This site on a DUF4871 domain-containing protein from Bacillaceae poses a mixed chemical problem: a binder must accommodate many acidic side chains, which are costly to strip of water, alongside exposed aromatic rings. The binder is a 122-residue nanobody, numbered sequentially rather than by an antibody scheme. All structures and binding outcomes here are computed, not measured.

Target sequence: MKRWLAFLPVLLILLTSCNGDGQAVTKQVVQKENQAEVSNTFTSGSYKMIGEEERIGFIYSDASAFKVGEPNKYMWHLWGDEDELDGSLKVIGTHQETNEEIVVFESDELAGPHNGADAHIPSTMQLPSIGIWELDAYVGEEFFGTVVVEVM

Starting nanobody: QVQLVESGGGSAQPGGSLRLSCAVSGSLSGLGYVGWFRQAPGKQRELVARIYTSGGYTNYADSVKGRFTISRDNGWNTVYLQSNSLKPEDSAVYYCNVLKVRYDSGERYTYWGQGTQVTVSS

Initially, the binder's CDR2 meets target residues E52 to R55 and F143 to G145, its CDR1 touches F143, and its CDR3 lies across strands bearing K90, E134, D136 and Y138. Each variant is built on and compared with the working design, the best so far, and its changes are kept only if predicted binding improves.

## Variant 1

The changes R50Y/Y57L/Y103V bring a large decline in predicted binding. No reliable pose emerges. In CDR2, R50 had formed a salt bridge with target E52, and Y57 a hydrogen bond to the target's E53 backbone; CDR3's Y103 had rested against target Y138. Losing the charge, the hydroxyl or the ring could each contribute.

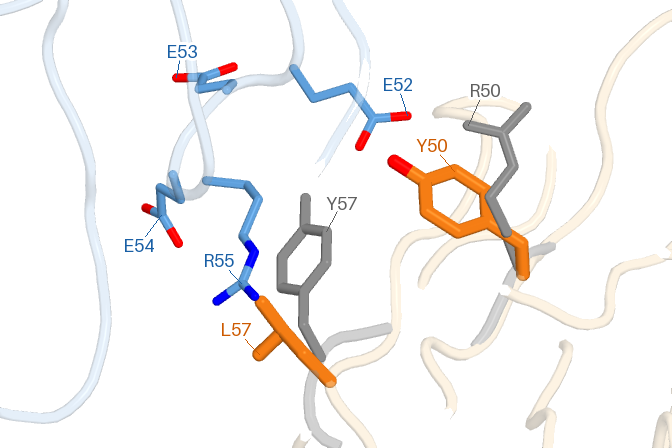
Y57L and R50Y overlaid on the earlier pose near target E52 to R55, with old side chains gray, new ones orange and target residues blue. Throughout, dashed lines are the polar contacts of just the one model drawn; the discussion ignores those that don't recur across predictions.

## Variant 2

For G55H/D104W, the predicted call is much worse. G55 in CDR2 only grazed target E84, and D104 in CDR3 had no stable partner. Both replacements add bulk, but without a dependable pose the contacts offer no explanation.

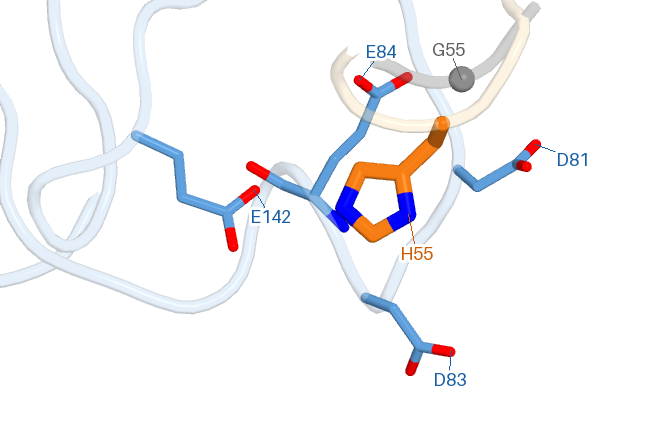
G55H with target D81, D83, E84 and E142.

## Variant 3

With Y103K/E107H in CDR3, modelled binding appears greatly diminished. Y103 had packed against target K90, Y138 and E141, while E107 skimmed target E101. The new pose is uncertain, but a flexible lysine may substitute poorly for a flat ring, especially beside the target's own lysine.

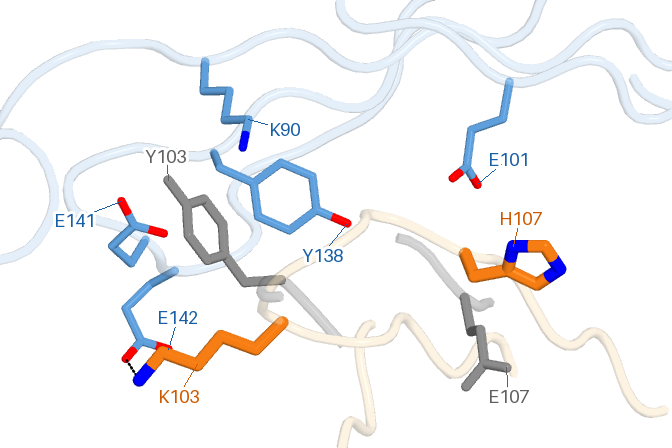
Y103K and E107H with target K90, E101, Y138 and E141.

## Variant 4

Should G32A/R50K be adopted, the target is expected to be held about equally tightly. K50 preserves the salt bridge to target E52, suggesting that either cation serves. In CDR1, A32 packs against target F143, which glycine hardly reached, but the pose shifts and the binder loses the packing of Y33 on F143 and of R108 on target D136. Neither change is kept.

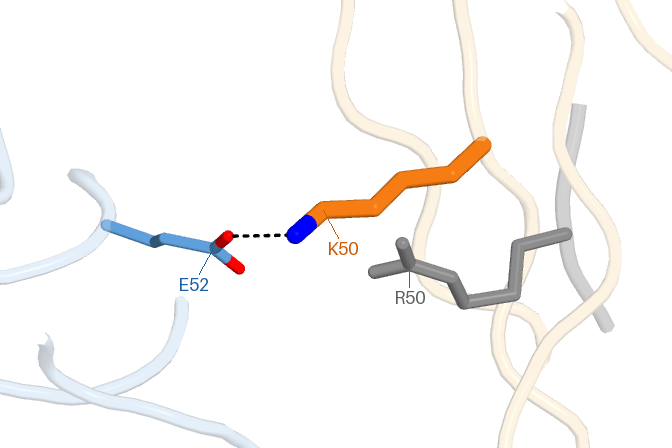
R50K with target E52.

## Variant 5

In simulations, R50Q/Y52L/N59G is predicted to bind far less favorably than the working design. All three original CDR2 side chains bonded to target E52, and Y52 also lay against target F143 to G145. The model finds no convincing pose, plausibly because the carboxylate loses its partners together.

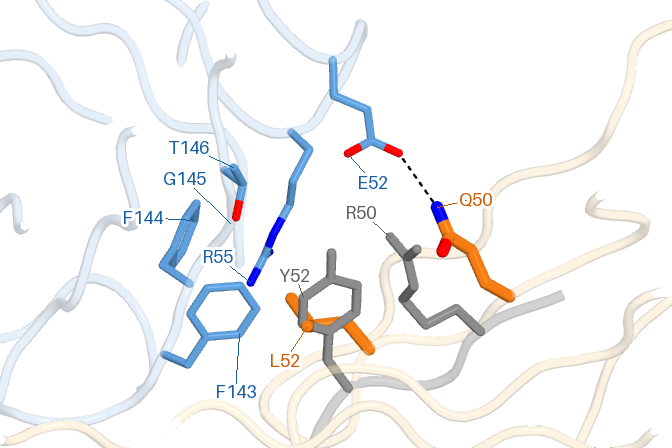
Y52L and R50Q with target E52, R55 and F143 to T146.

## Variant 6

The changes R50K/Y57K bring an improvement in predicted binding, and both enter the working design. K50 keeps the salt bridge to target E52. K57 leaves the tyrosine's contacts with target E53 and E54 to form a salt bridge with target D81, packing along R55 and E84.

As the pose shifts, binder N59 takes up a hydrogen bond to the target's E53 backbone, and binder Y52 reaches target R55. Against this, binder Y33 leaves target F143 and binder D62 approaches the like-charged target E53. Since R50K brought no gain in variant 4, the new cation at 57 is the likelier cause, though neither change is tested alone.

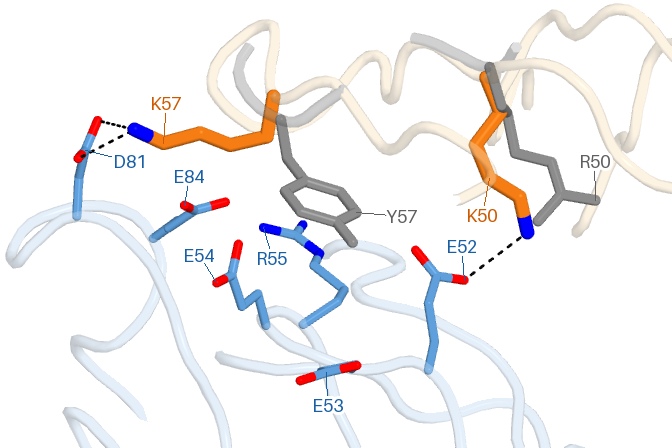
Y57K and R50K with target E52, R55, D81 and E84.

## Variant 7

For Y52F/E107N, the predicted call is much worse, with no trustworthy pose. Phenylalanine keeps the ring but cannot make Y52's hydrogen bond to target E52. Because E107 was marginal to the interface, the missing hydroxyl is the stronger suspect.

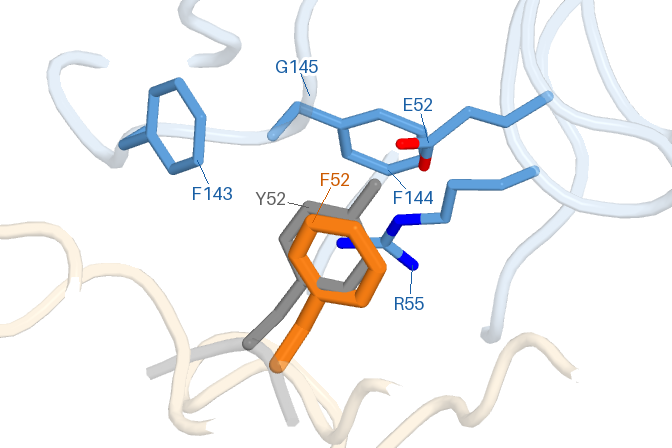
Y52F with target E52, R55, F143 and F144.

## Variant 8

With K57Y/D104L, modelled binding appears greatly diminished, and the pose is unresolved. Restoring tyrosine removes the salt bridge to target D81, while leucine replaces an aspartate with no lasting contact. Tyrosine was compatible with K50 in variant 4, so the reversion may not explain the whole loss.

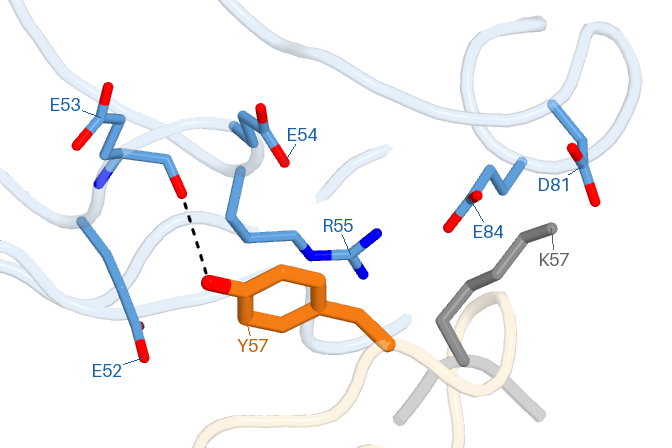
K57Y with target E53, R55, D81 and E84.

## Variant 9

Should G32S/Y109F be adopted, the target is expected to be held far more weakly. G32 only brushed target F143, and Y109 in CDR3 scarcely met target K32. No credible pose results, and such light contacts do not explain why.

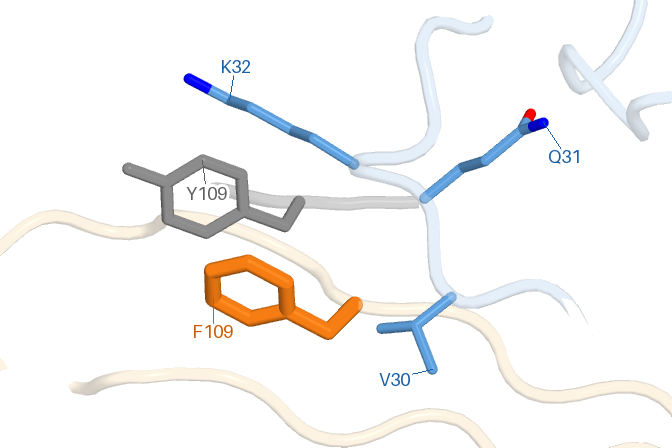
Y109F with target V30, Q31 and K32.

## Variant 10

In simulations, G55H/R102S/D104W is predicted to bind more favorably than the working design, and all three changes are carried forward. H55 reaches where glycine could not, packing against target D83 and E84 and hydrogen bonding to E142. W104 gains packing on target E141, while S102 remains peripheral. The pose shifts, and binder S54 loses a hydrogen bond to target E84.

G55H/D104W fared badly in variant 2, so its value apparently depends on R102S, the lysines at 50 and 57, or both.

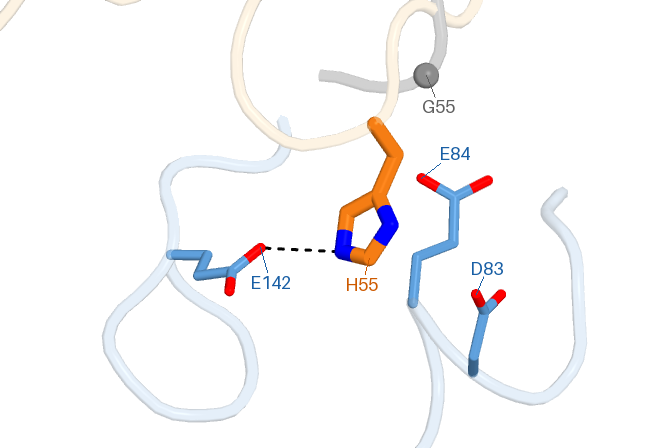
G55H with target D83, E84 and E142.

## Variant 11

The changes K57H/R108H bring a decline in predicted binding. H57 retains packing on target R55 but loses the salt bridge to D81. In CDR3, H108 hydrogen bonds to target D136, where arginine formed salt bridges with both E134 and D136. The shifted pose adds a hydrogen bond from the binder's G106 backbone to target T94. Histidine, shorter and mostly neutral, probably cannot replace the lost charges.

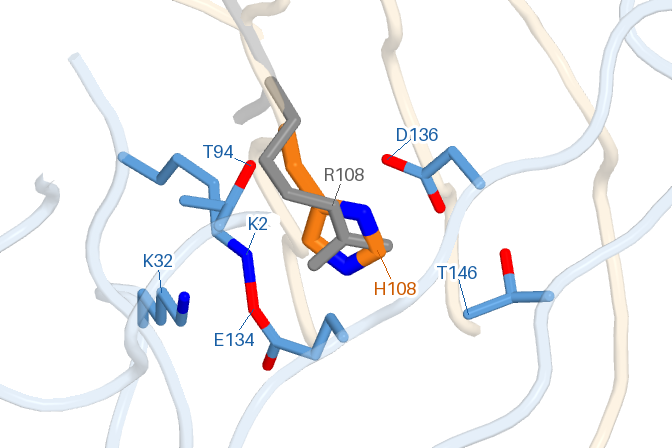
R108H with target T94, E134 and D136.

## Variant 12

For H55G/K57Y, the predicted call is much worse. Y57 recovers its original contacts with target E53 to R55, but the bonds to target D81 and E142 disappear. The pose shifts, also breaking a salt bridge between framework K65 and target E54. A new backbone hydrogen bond from binder S54 to target R55, and relief of the repulsion at binder D62, apparently fail to compensate.

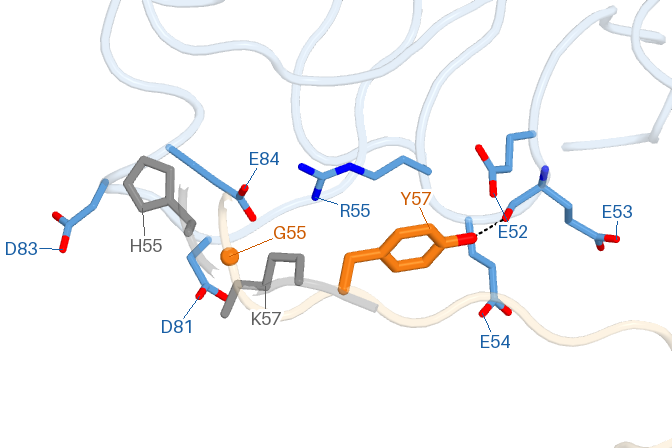
K57Y and H55G with target E53, R55, D81, D83 and E84.

## Variant 13

With Y52H/S54A in CDR2, modelled binding appears greatly diminished, leaving no dependable pose. Histidine may be too short to bond to target E52 while covering F143 and F144 as tyrosine did. Alanine also removes the hydroxyl from S54, which lay against target E142.

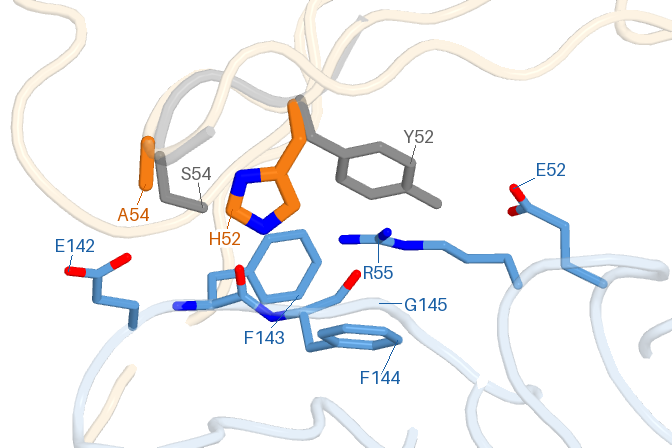
Y52H and S54A overlaid on the earlier pose near target E52, E142, F143 and F144.

## Variant 14

Should V101M/Y111L be adopted in CDR3, the target is expected to be held far more weakly. V101 packed against target Y138 and F143, whereas Y111 hardly met target Q31. The pose is uncertain, but the longer methionine may fit those rings less well than compact valine.

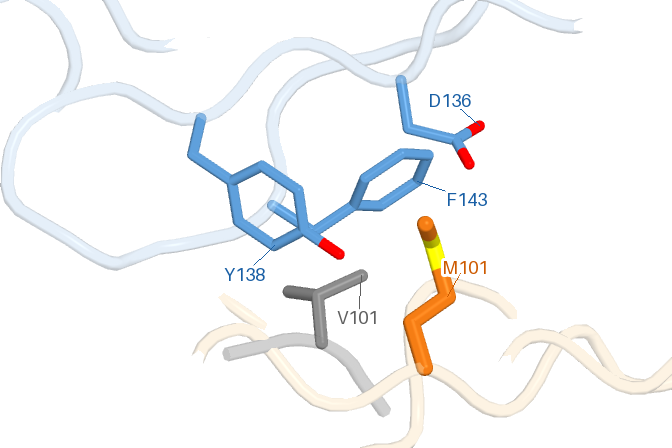
V101M with target D136, Y138 and F143.

## Variant 15

In simulations, K57G/S102G is predicted to bind far less favorably than the working design and finds no reliable pose. Glycine removes K57's salt bridge to target D81 and its packing on R55 and E84. S102 contributed little contact, though new glycines could also loosen both loops.

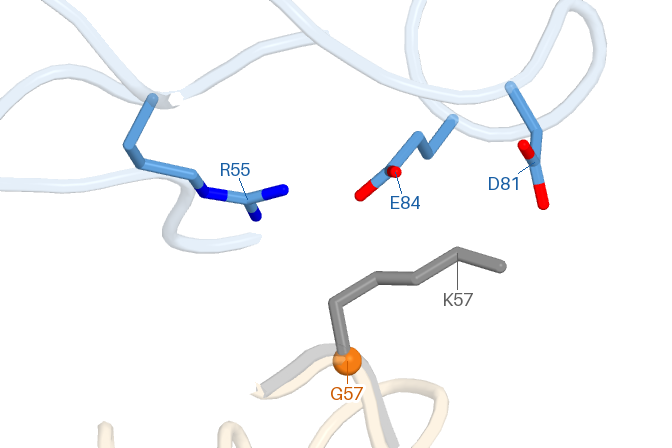
K57G overlaid on the earlier pose near target R55, D81 and E84.

## Variant 16

The changes S54D/S105K bring a large decline in predicted binding. S54 sat against target E142, so aspartate there may be repelled. S105 in CDR3 only skimmed target E101, and with the pose unresolved, the lysine's role is unknown.

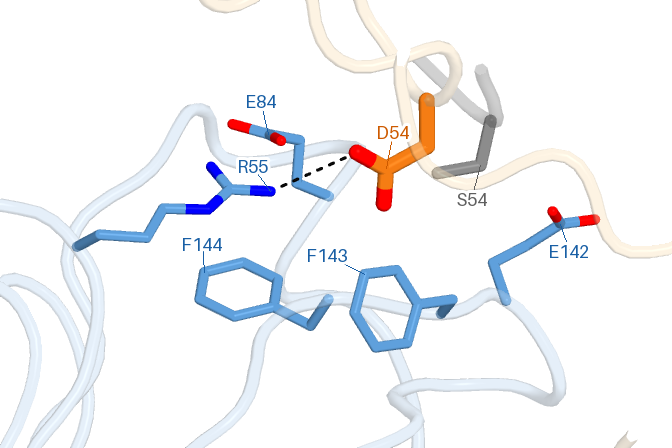
S54D with target R55, E84 and E142.

## Variant 17

For S54T/Y103Q/Y111H, the predicted call is much worse, with no convincing pose. Glutamine removes the ring that lay against target K90, Y138 and E141, echoing the earlier replacements of Y103. Threonine might also crowd target E142, while Y111 had little contact to lose.

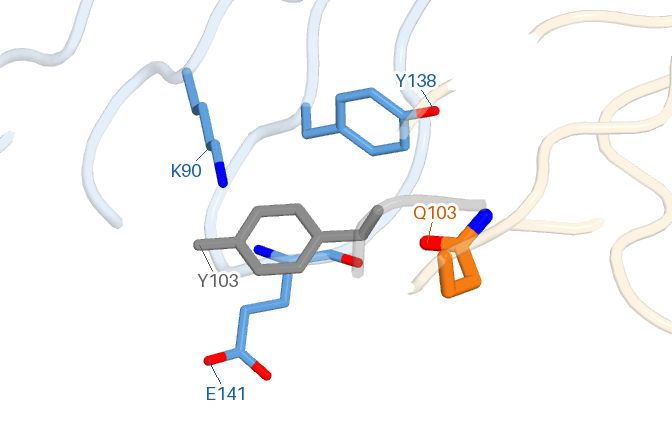
Y103Q overlaid on the earlier pose near target K90, Y138 and E141.

## Variant 18

With Y52R/N59Y, modelled binding appears greatly diminished, and no credible pose forms. Y52 and N59 both hydrogen bonded to target E52, and N59 also to the target's E53 backbone. Arginine offers a complementary charge, but the result suggests that shape and hydrogen-bond geometry matter too.

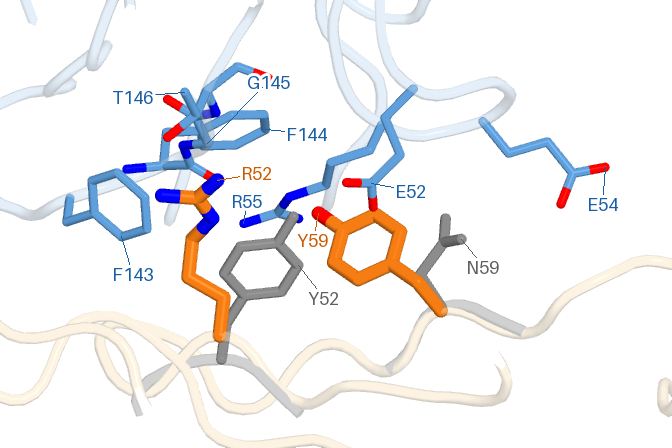
Y52R and N59Y overlaid on the earlier pose near target E52, R55, F143 and F144.

## What the target asks of a binder

The best design is variant 10, carrying R50K/G55H/Y57K/R102S/D104W. Its predicted binding is far better than the start's, and its interface is modelled with moderate confidence.

Final nanobody: QVQLVESGGGSAQPGGSLRLSCAVSGSLSGLGYVGWFRQAPGKQRELVAKIYTSHGKTNYADSVKGRFTISRDNGWNTVYLQSNSLKPEDSAVYYCNVLKVSYWSGERYTYWGQGTQVTVSS

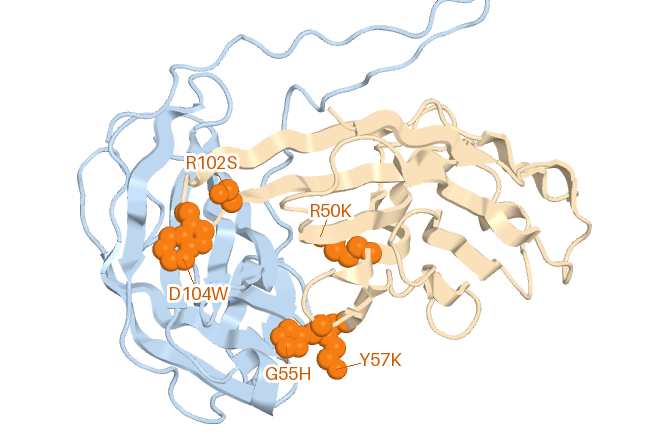
The final complex, with the target pale blue, the binder pale orange and side chains that differ from the start as orange spheres.

The predictions favor cations placed against particular target carboxylates: lysine or arginine at binder position 50 for E52, lysine at 57 for D81, and arginine at 108 for E134 and D136. They also favor binder Y52 and N59 as hydrogen-bond donors to target E52, and a small serine at 54 beside target E142. The target's aromatic patch, Y138 and F143, is covered by the binder's Y52, L99, V101 and Y103. Binder H55 and W104 add contact with the acidic rim, but are favored only in the company of the other retained changes.

The predictions disfavor replacing Y52 or Y103, even with a cation, removing the charges at 50, 57 or 108, and placing an acid at 54. Lightly contacting positions cannot be assumed safe to alter. Because every variant combines changes, these preferences for individual positions remain inferences.